User: The target is a DUF302 domain-containing protein from unclassified Flavobacteriales, and the binder is a nanobody.

Target: MYYIEKNVNMPIEKADEKVREALKEVGFGIITEIDMQATLKKKIDKDIKPYKILGACNPNFAYQAIQEEEKIGIMLPCNVPLIDNGDGTTNVAVMNPVTALSIVGNDKIIPFAEEVKVLLEKALNSL

Starting design: QVQLVESGGGLVQAGGSLRLSCTASGRTSSLEIVAWFRQAPGKERDRVSAINLKVDVTWYHDSVKGRFTISRDNAKNTVYLQMNSLKPEDTAVYYCAASTANLAFLERAYDYWGQGTQVTVSS

Co-folded model of the target and the binder:
Amino acid sequence: MYYIEKNVNMPIEKADEKVREALKEVGFGIITEIDMQATLKKKIDKDIKPYKILGACNPNFAYQAIQEEEKIGIMLPCNVPLIDNGDGTTNVAVMNPVTALSIVGNDKIIPFAEEVKVLLEKALNSL
Amino acid sequence: QVQLVESGGGLVQAGGSLRLSCTASGRTSSLEIVAWFRQAPGKERDRVSAINLKVDVTWYHDSVKGRFTISRDNAKNTVYLQMNSLKPEDTAVYYCAASTANLAFLERAYDYWGQGTQVTVSS
């Protein structure tokens, strides 16, 4: 599966705060975000439930990956959707780096994906 | 400055076990990752296993999964590599390396290196 996920028993605004804290503890900071609900309403006048995409980055990973695979920016940052389930809970999903980085085909960065996956799982499990 | 000293290498029969030790001294509090690399004659040096000291996460190369275990003893500033079910292809010089980065998969991301210890696995 191209993602790993967890449902958390809190509204999306609180989940946003907790996710940022959890990712920071494993070395990932949030460097960008997209409010997809607001974007779709603005661009095409369509309504969806609250949906936010956080862009998580570990600078040490990014630095090393860019040196070995110049166009790796296509796969960066690690996107983290936060999705309101409509019942007071929030789904938190993050890219599965093992699946995502496998399509790059670069032997120097593919083995690293498992290490990153474990860090992301540790962050999700701490929620 | 950090210094790393490996020990525990030697000659062992196929199927046997060895435990490597890497003891760190100096300004060790800044270290975030310790890894074991190995280099067989005529081959590139490859990362075999790593441990993230801050979050206690481990990684293993596929060729050693299930056979090797990395662990640490913080009181002794020592990281271990337990190598079980050894095969002749595990023969190499094993290096301990450490980094202040919280992710380090490239060899050049490792700031400190030990002198290496020889592991020889006979058939």
């Amino acid at each position: 599966m191209y993602y790993i996920e967890k449902n958390v028993n809190m509204p999306i605004e609180k989940a946003d705060e907790k996710v940022r804290e959890a990712l920071k503890e494993v070395g990932f900071g949030i460097i960008t975000e997209i409010d997809m609900q607001a974007t779709l309403k603005k661009k095409i006048d369509k309504d969806i439930k609250p949906y936010k995409i956080l862009g998580a980055c570990n600078p040490n990973f990014a630095y090393q990956a860019i040196q070995e695979e110049e166009k790796i920016g296509i796969m960066l940052p690690c996107n983290v959707p936060l999705i309101d389930n409509g019942d007071g809970t929030t789904n938190v999903a993050v890219m599965n780096p093992v699946t995502a980085l496998s399509i790059v085909g670069n032997d120097k960065i593919i083995p690293f994906a498992e290490e990153v996956k474990v860090l992301l799982e540790k962050a999700l499990n701490s929620l | 400055q950090v210094q790393l000293v490996e020990s525990g290498g030697g000659l062992v029969q196929a199927g046997g076990s060895l435990r490597l030790s890497c003891t760190a001294s100096g300004r060790t509090s800044s270290l975030e990752i310790v890894a074991w690399f190995r280099q067989a004659p005529g081959k590139e040096r490859d990362r075999v296993s790593a441990i993230n000291l801050k979050v206690d996460v481990t990684w293993y190369h596929d060729s050693v999964k299930g056979r090797f275990t990395i662990s640490r003893d913080n009181a002794k500033n020592t990281v271990y590599l337990q190598m079980n079910s050894l095969k002749p292809e595990d023969t190499a010089v094993y290096y301990c390396a450490a980094s202040t980065a919280n992710l380090a998969f490239l060899e050049r991301a490792y700031d400190y290196w030990g002198q290496g210890t020889q592991v020889t696995v006979s058939s």

How does the nanobody sit?

Advisor: All structures and binding effects here are computational predictions, not measurements. Numbering is sequential along each chain, not an antibody scheme.

The binder's CDR3 lies against target helices carrying F61, Q64 and F112, its backbone hydrogen-bonding to Q64. CDR2 covers target P111, V118, L119 and K122. Framework R47 and K65 form salt bridges with target E115 and E114.

User: The first round is F105Y. This CDR3 phenylalanine packs against target F61, Q64, A65, I109 and F112. What is the predicted consequence?

Advisor: Reduced binding is predicted, so the start remains the working design. The tyrosine reaches target P111 and F112 but leaves F61, A65 and I109, perhaps because its hydroxyl suits that greasy pocket poorly.

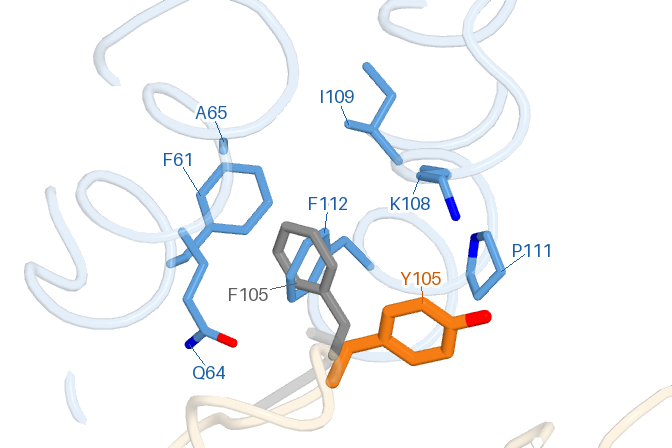
F105Y near target F61, P111 and F112, with the old side chain gray, the new one orange and target residues blue. Only one of the repeated predictions is pictured each time, with dashes for its possible hydrogen bonds; a bond that most other predictions lack is treated as absent in the text.

User: How does V55I affect recognition? This CDR2 valine rests on target K122.

Advisor: Predicted recognition is essentially the same, so valine stays. Isoleucine also reaches target V26, but binder F105 loses target F61, possibly offsetting that.

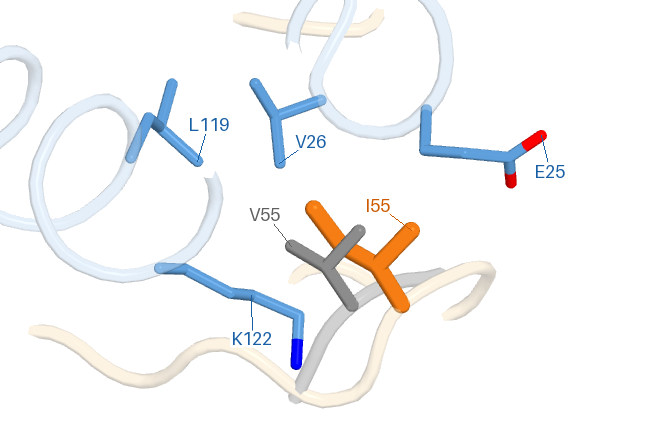
V55I beside target V26 and K122.

User: Does L103F+A104I weaken or strengthen binding? In CDR3, L103 contacts target N58, F61, E115, V116 and L119, while A104 grazes target Q64.

Advisor: It greatly weakens predicted binding and is dropped. No reliable bound arrangement emerges, and neither substitution can be blamed individually.

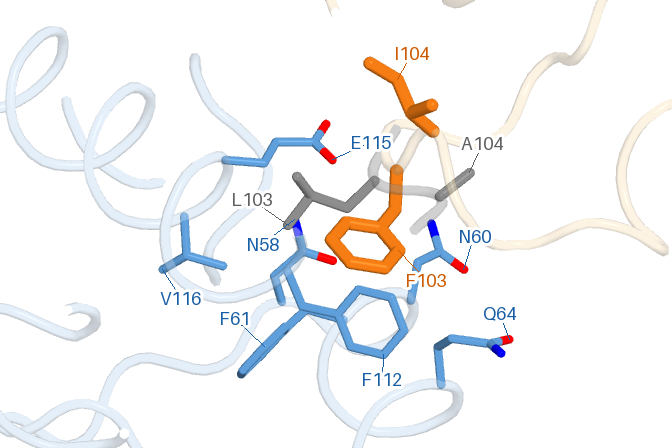
L103F+A104I near target F61, Q64 and F112.

User: Does N102L+L103F bind more tightly or loosely? N102 hydrogen-bonds to target N58 and N60, beside L103's hydrophobic contacts.

Advisor: Far more loosely, by prediction, so it is discarded. The model cannot place the binder convincingly. Leucine's side chain cannot make those hydrogen bonds, which may contribute.

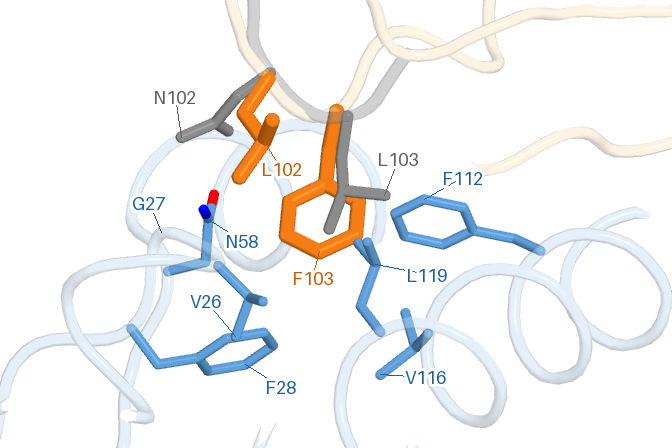
N102L+L103F near target N58, F112 and V116.

User: Is L103F+L106R+A109V better or worse? L103 sits against target F61 and V116, L106 against target Q64 and E68, and A109 against target Q64.

Advisor: Better, the prediction says, and it becomes the working design. Binder F103 gains target N60 and F112, R106 forms a salt bridge with target E68, and V109 keeps the Q64 contact. Aromatic packing and charge pairing may both help, though credit cannot be divided. Phenylalanine at 103 is evidently tolerated in this combination.

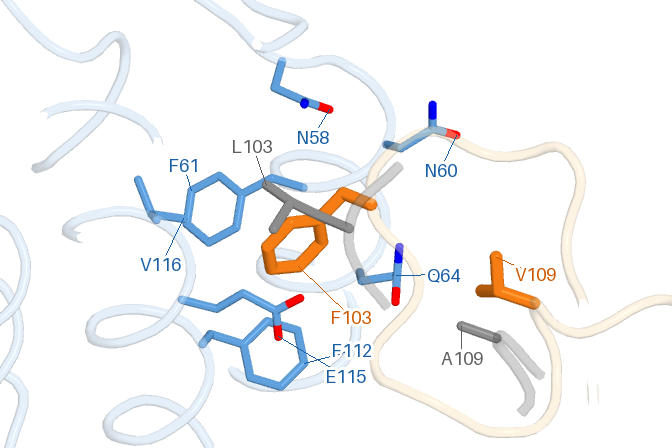
L103F+A109V near target F61, Q64 and F112.

User: Summarise the consequence of V57S+F105V. V57 in CDR2 packs on target V118 and L119, and F105 now on target P111 and F112.

Advisor: Enhanced binding is predicted, and both are carried forward. Serine only brushes its partners, while valine keeps phenylalanine's contacts. Binder W59 gains a hydrogen bond to target E114, and F103 reaches target L119. The smaller side chains may together let their neighbours settle closer.

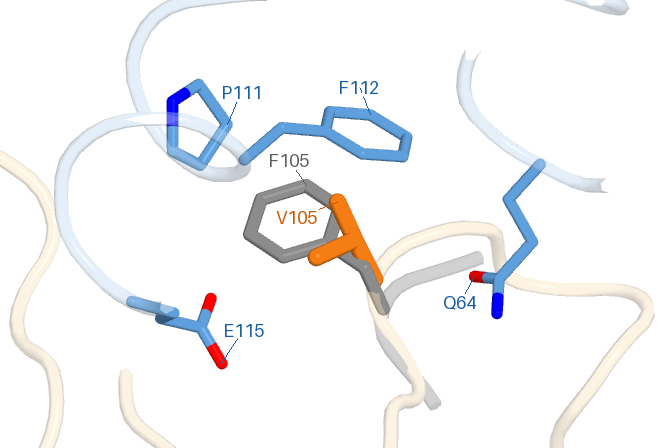
F105V beside target P111 and F112.

User: What does R106E do to recognition? The arginine contacts target Q64 and Q67 and pairs with E68.

Advisor: Predicted recognition suffers, so arginine stays. Glutamate keeps the backbone bond to target Q64 but puts a negative charge beside target E68, probably trading attraction for repulsion.

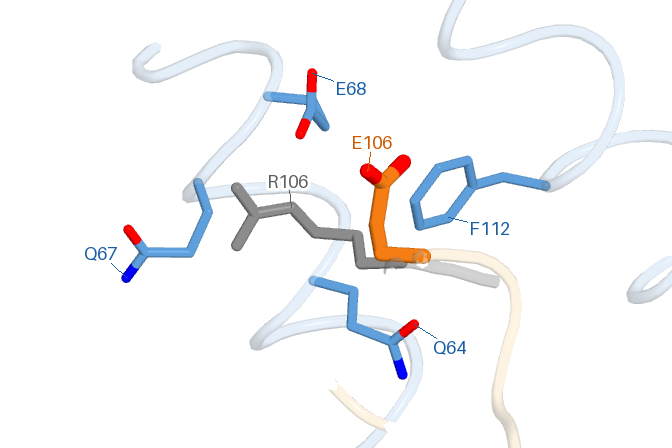
R106E near target Q64, Q67 and E68.

User: Does N52A weaken or strengthen binding? This CDR2 asparagine hardly reaches target L119.

Advisor: It sharply weakens predicted binding and is rejected. Alanine makes no lasting contact, and binder R106 loses its hold on target Q64. So faint an original contact cannot explain this; asparagine may support the loops' shape.

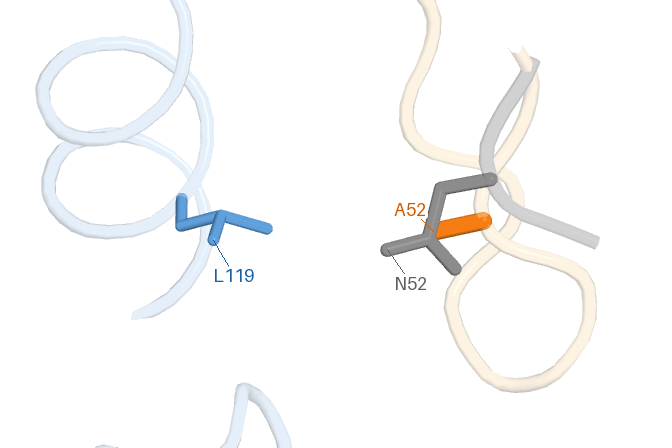
N52A near target L119.

User: Does N102S bind more tightly or loosely? It replaces the asparagine bonded to target N58 and N60.

Advisor: Much more loosely in the model, so asparagine stays. No dependable complex is found. Serine is polar too, but may not reproduce the amide's reach and geometry.

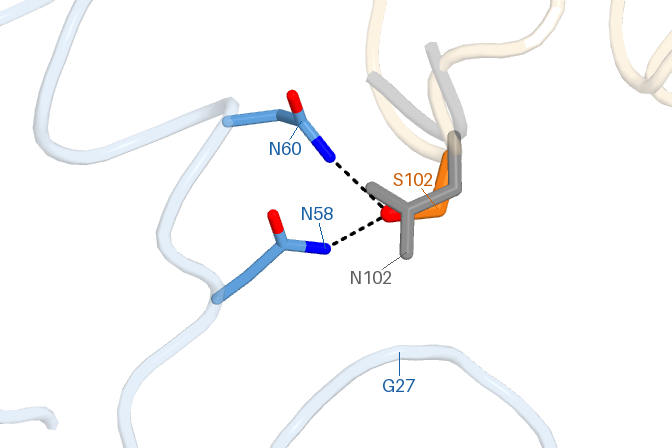
N102S near target N58 and N60.

User: Is V109N better or worse? This CDR3 valine leans on target Q64.

Advisor: Worse, by prediction, and valine remains. Asparagine still touches target Q64, but binder R106 loses its backbone bond there, and binder K65 its salt bridge with target E114. The polar side chain may shift the loop.

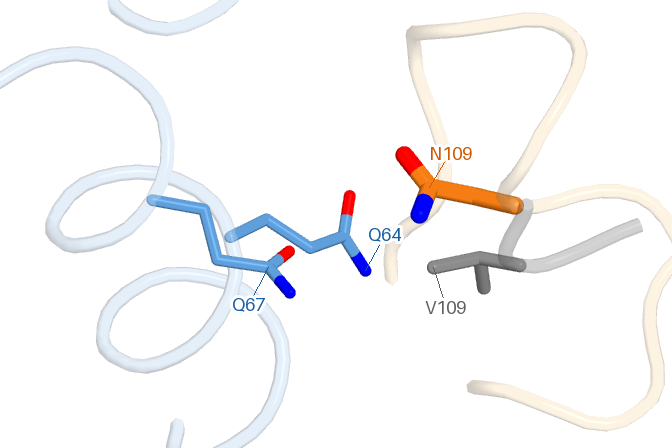
V109N beside target Q64 and Q67.

User: Summarise the consequence of S57Q+R106L. S57 skims target V118 and L119, while R106 bonds to target Q67 and E68.

Advisor: Reduced binding is expected, so neither is kept. Glutamine packs against target V118 and L119, and leucine against target Q64, E68 and F112. Losing arginine's polar bonds plausibly outweighs that packing, though the pair leaves the cause open.

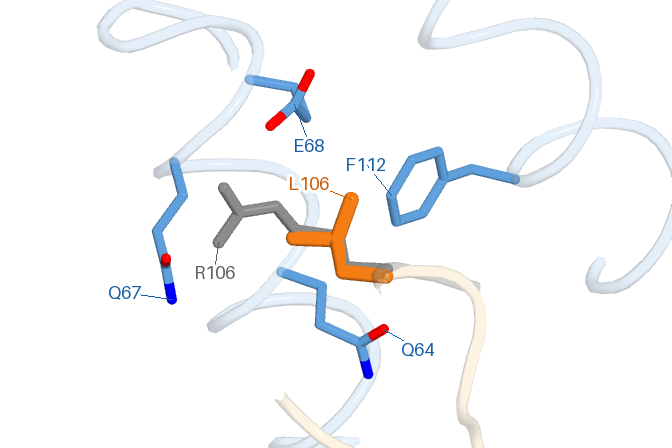
R106L near target Q64, Q67 and E68.

User: How does R108E affect recognition? This CDR3 arginine has no stable target contact in the working design.

Advisor: Predicted recognition improves, and E108 joins the working design. Glutamate has no stable contact either, so the contacts don't explain the gain.

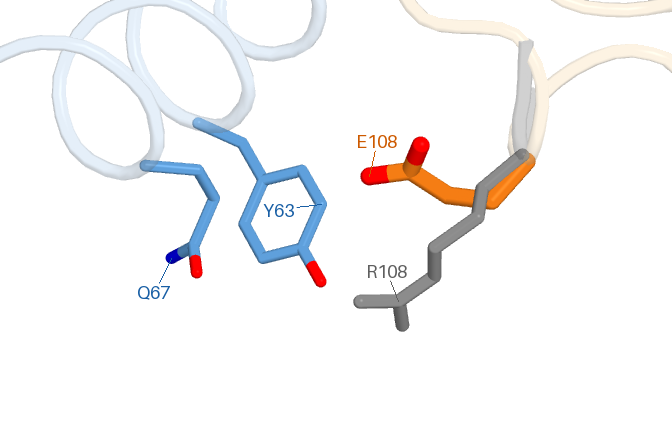
R108E near target Y63 and Q67.

User: Does N52Y+S57D+F103W weaken or strengthen binding? N52 and S57 lie lightly on target L119, while F103 nestles among target F61, F112 and V116.

Advisor: It weakens predicted binding severely and is dropped. No trustworthy placement emerges. The larger rings might crowd the interface, or aspartate might suit its hydrophobic neighbours poorly.

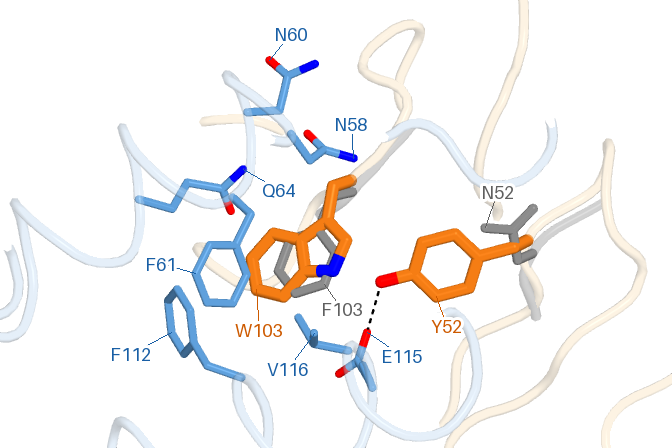
N52Y+F103W near target F61, F112 and V116.

User: Does V105I+V109N bind more tightly or loosely? V105 touches target P111 and F112, and V109 target Q64.

Advisor: Far more loosely, as modelled, so both valines stay. Isoleucine adds target E115, but binder R106 and K65 lose the same bonds as with V109N alone. The larger drop suggests isoleucine adds a penalty in this pairing.

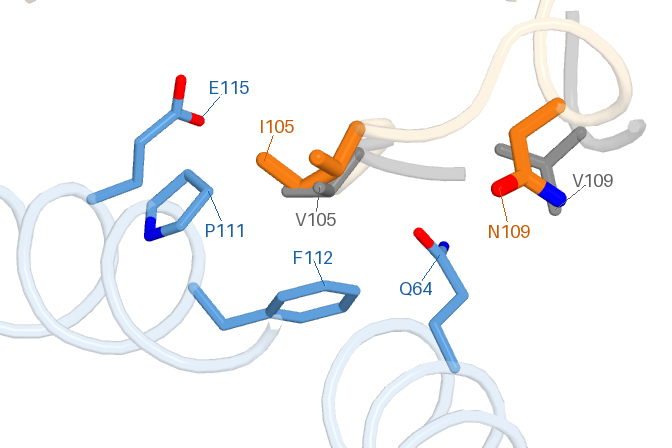
V105I+V109N near target Q64, F112 and E115.

User: Is N102T better or worse? The asparagine still bonds to target N58 and N60.

Advisor: Much worse, by prediction, and it is rejected. Threonine keeps both bonding partners and adds target G27, so the contacts don't account for the loss. Asparagine's particular shape may matter.

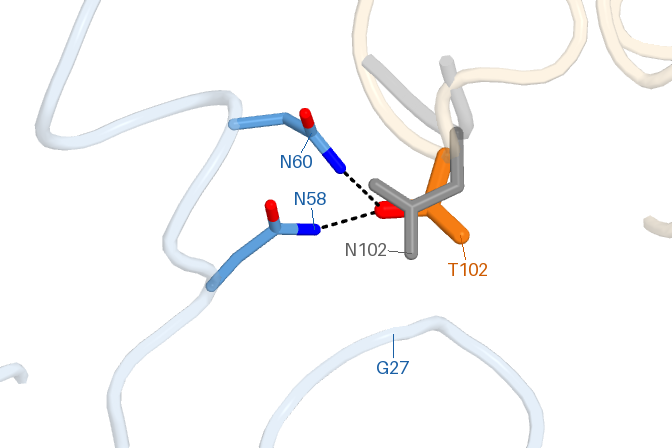
N102T beside target G27, N58 and N60.

User: Summarise the consequence of N102E+F103W+A104V. N102 holds target N58 and N60, F103 packs among target F61, F112 and V116, and A104 grazes target Q64 and E115.

Advisor: Greatly reduced binding is predicted, and the working design stands. No credible complex forms. Enlarging three consecutive residues may overcrowd this stretch.

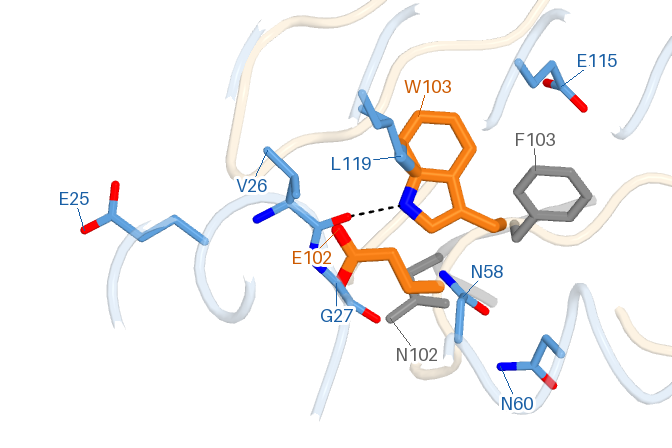
N102E+F103W near target N58, N60 and E115.

User: Which design comes out best overall?

Advisor: The one carrying V57S+L103F+F105V+L106R+R108E+A109V, predicted to bind far better than the start, with a confidently modelled interface.

Final design: QVQLVESGGGLVQAGGSLRLSCTASGRTSSLEIVAWFRQAPGKERDRVSAINLKVDSTWYHDSVKGRFTISRDNAKNTVYLQMNSLKPEDTAVYYCAASTANFAVREEVYDYWGQGTQVTVSS

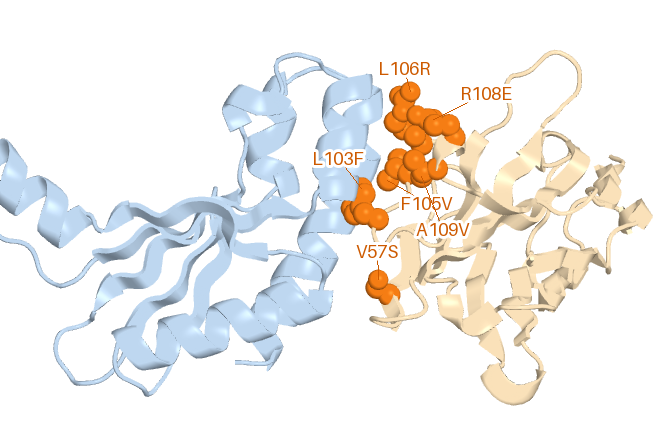
The final complex, with the target pale blue, the binder pale orange and side chains differing from the start as orange spheres.

User: What does this target want from a binder?

Advisor: The predictions favor a CDR3 whose backbone hydrogen-bonds to target Q64 from positions 103, 105 and 106. They favor asparagine at 102 for target N58 and N60, phenylalanine at 103 among target F61, F112 and V116, and a positive arginine at 106 facing target E68. Compact valines suit 105, against target P111 and F112, and 109, against target Q64. Binder S57, F103 and V105 were only ever introduced in combinations, so their individual worth is uncertain.

Around that core, binder V55 rests on target V26, L119 and K122, while R47, W59 and K65 engage target E114 and E115. Binder N52 and E108 are favored despite little or no contact.

The predictions argue against replacing binder N102 or N52, and against glutamate at 106, asparagine at 109 and tyrosine at 105. Combinations that enlarge 104 or put tryptophan at 103 also fare poorly.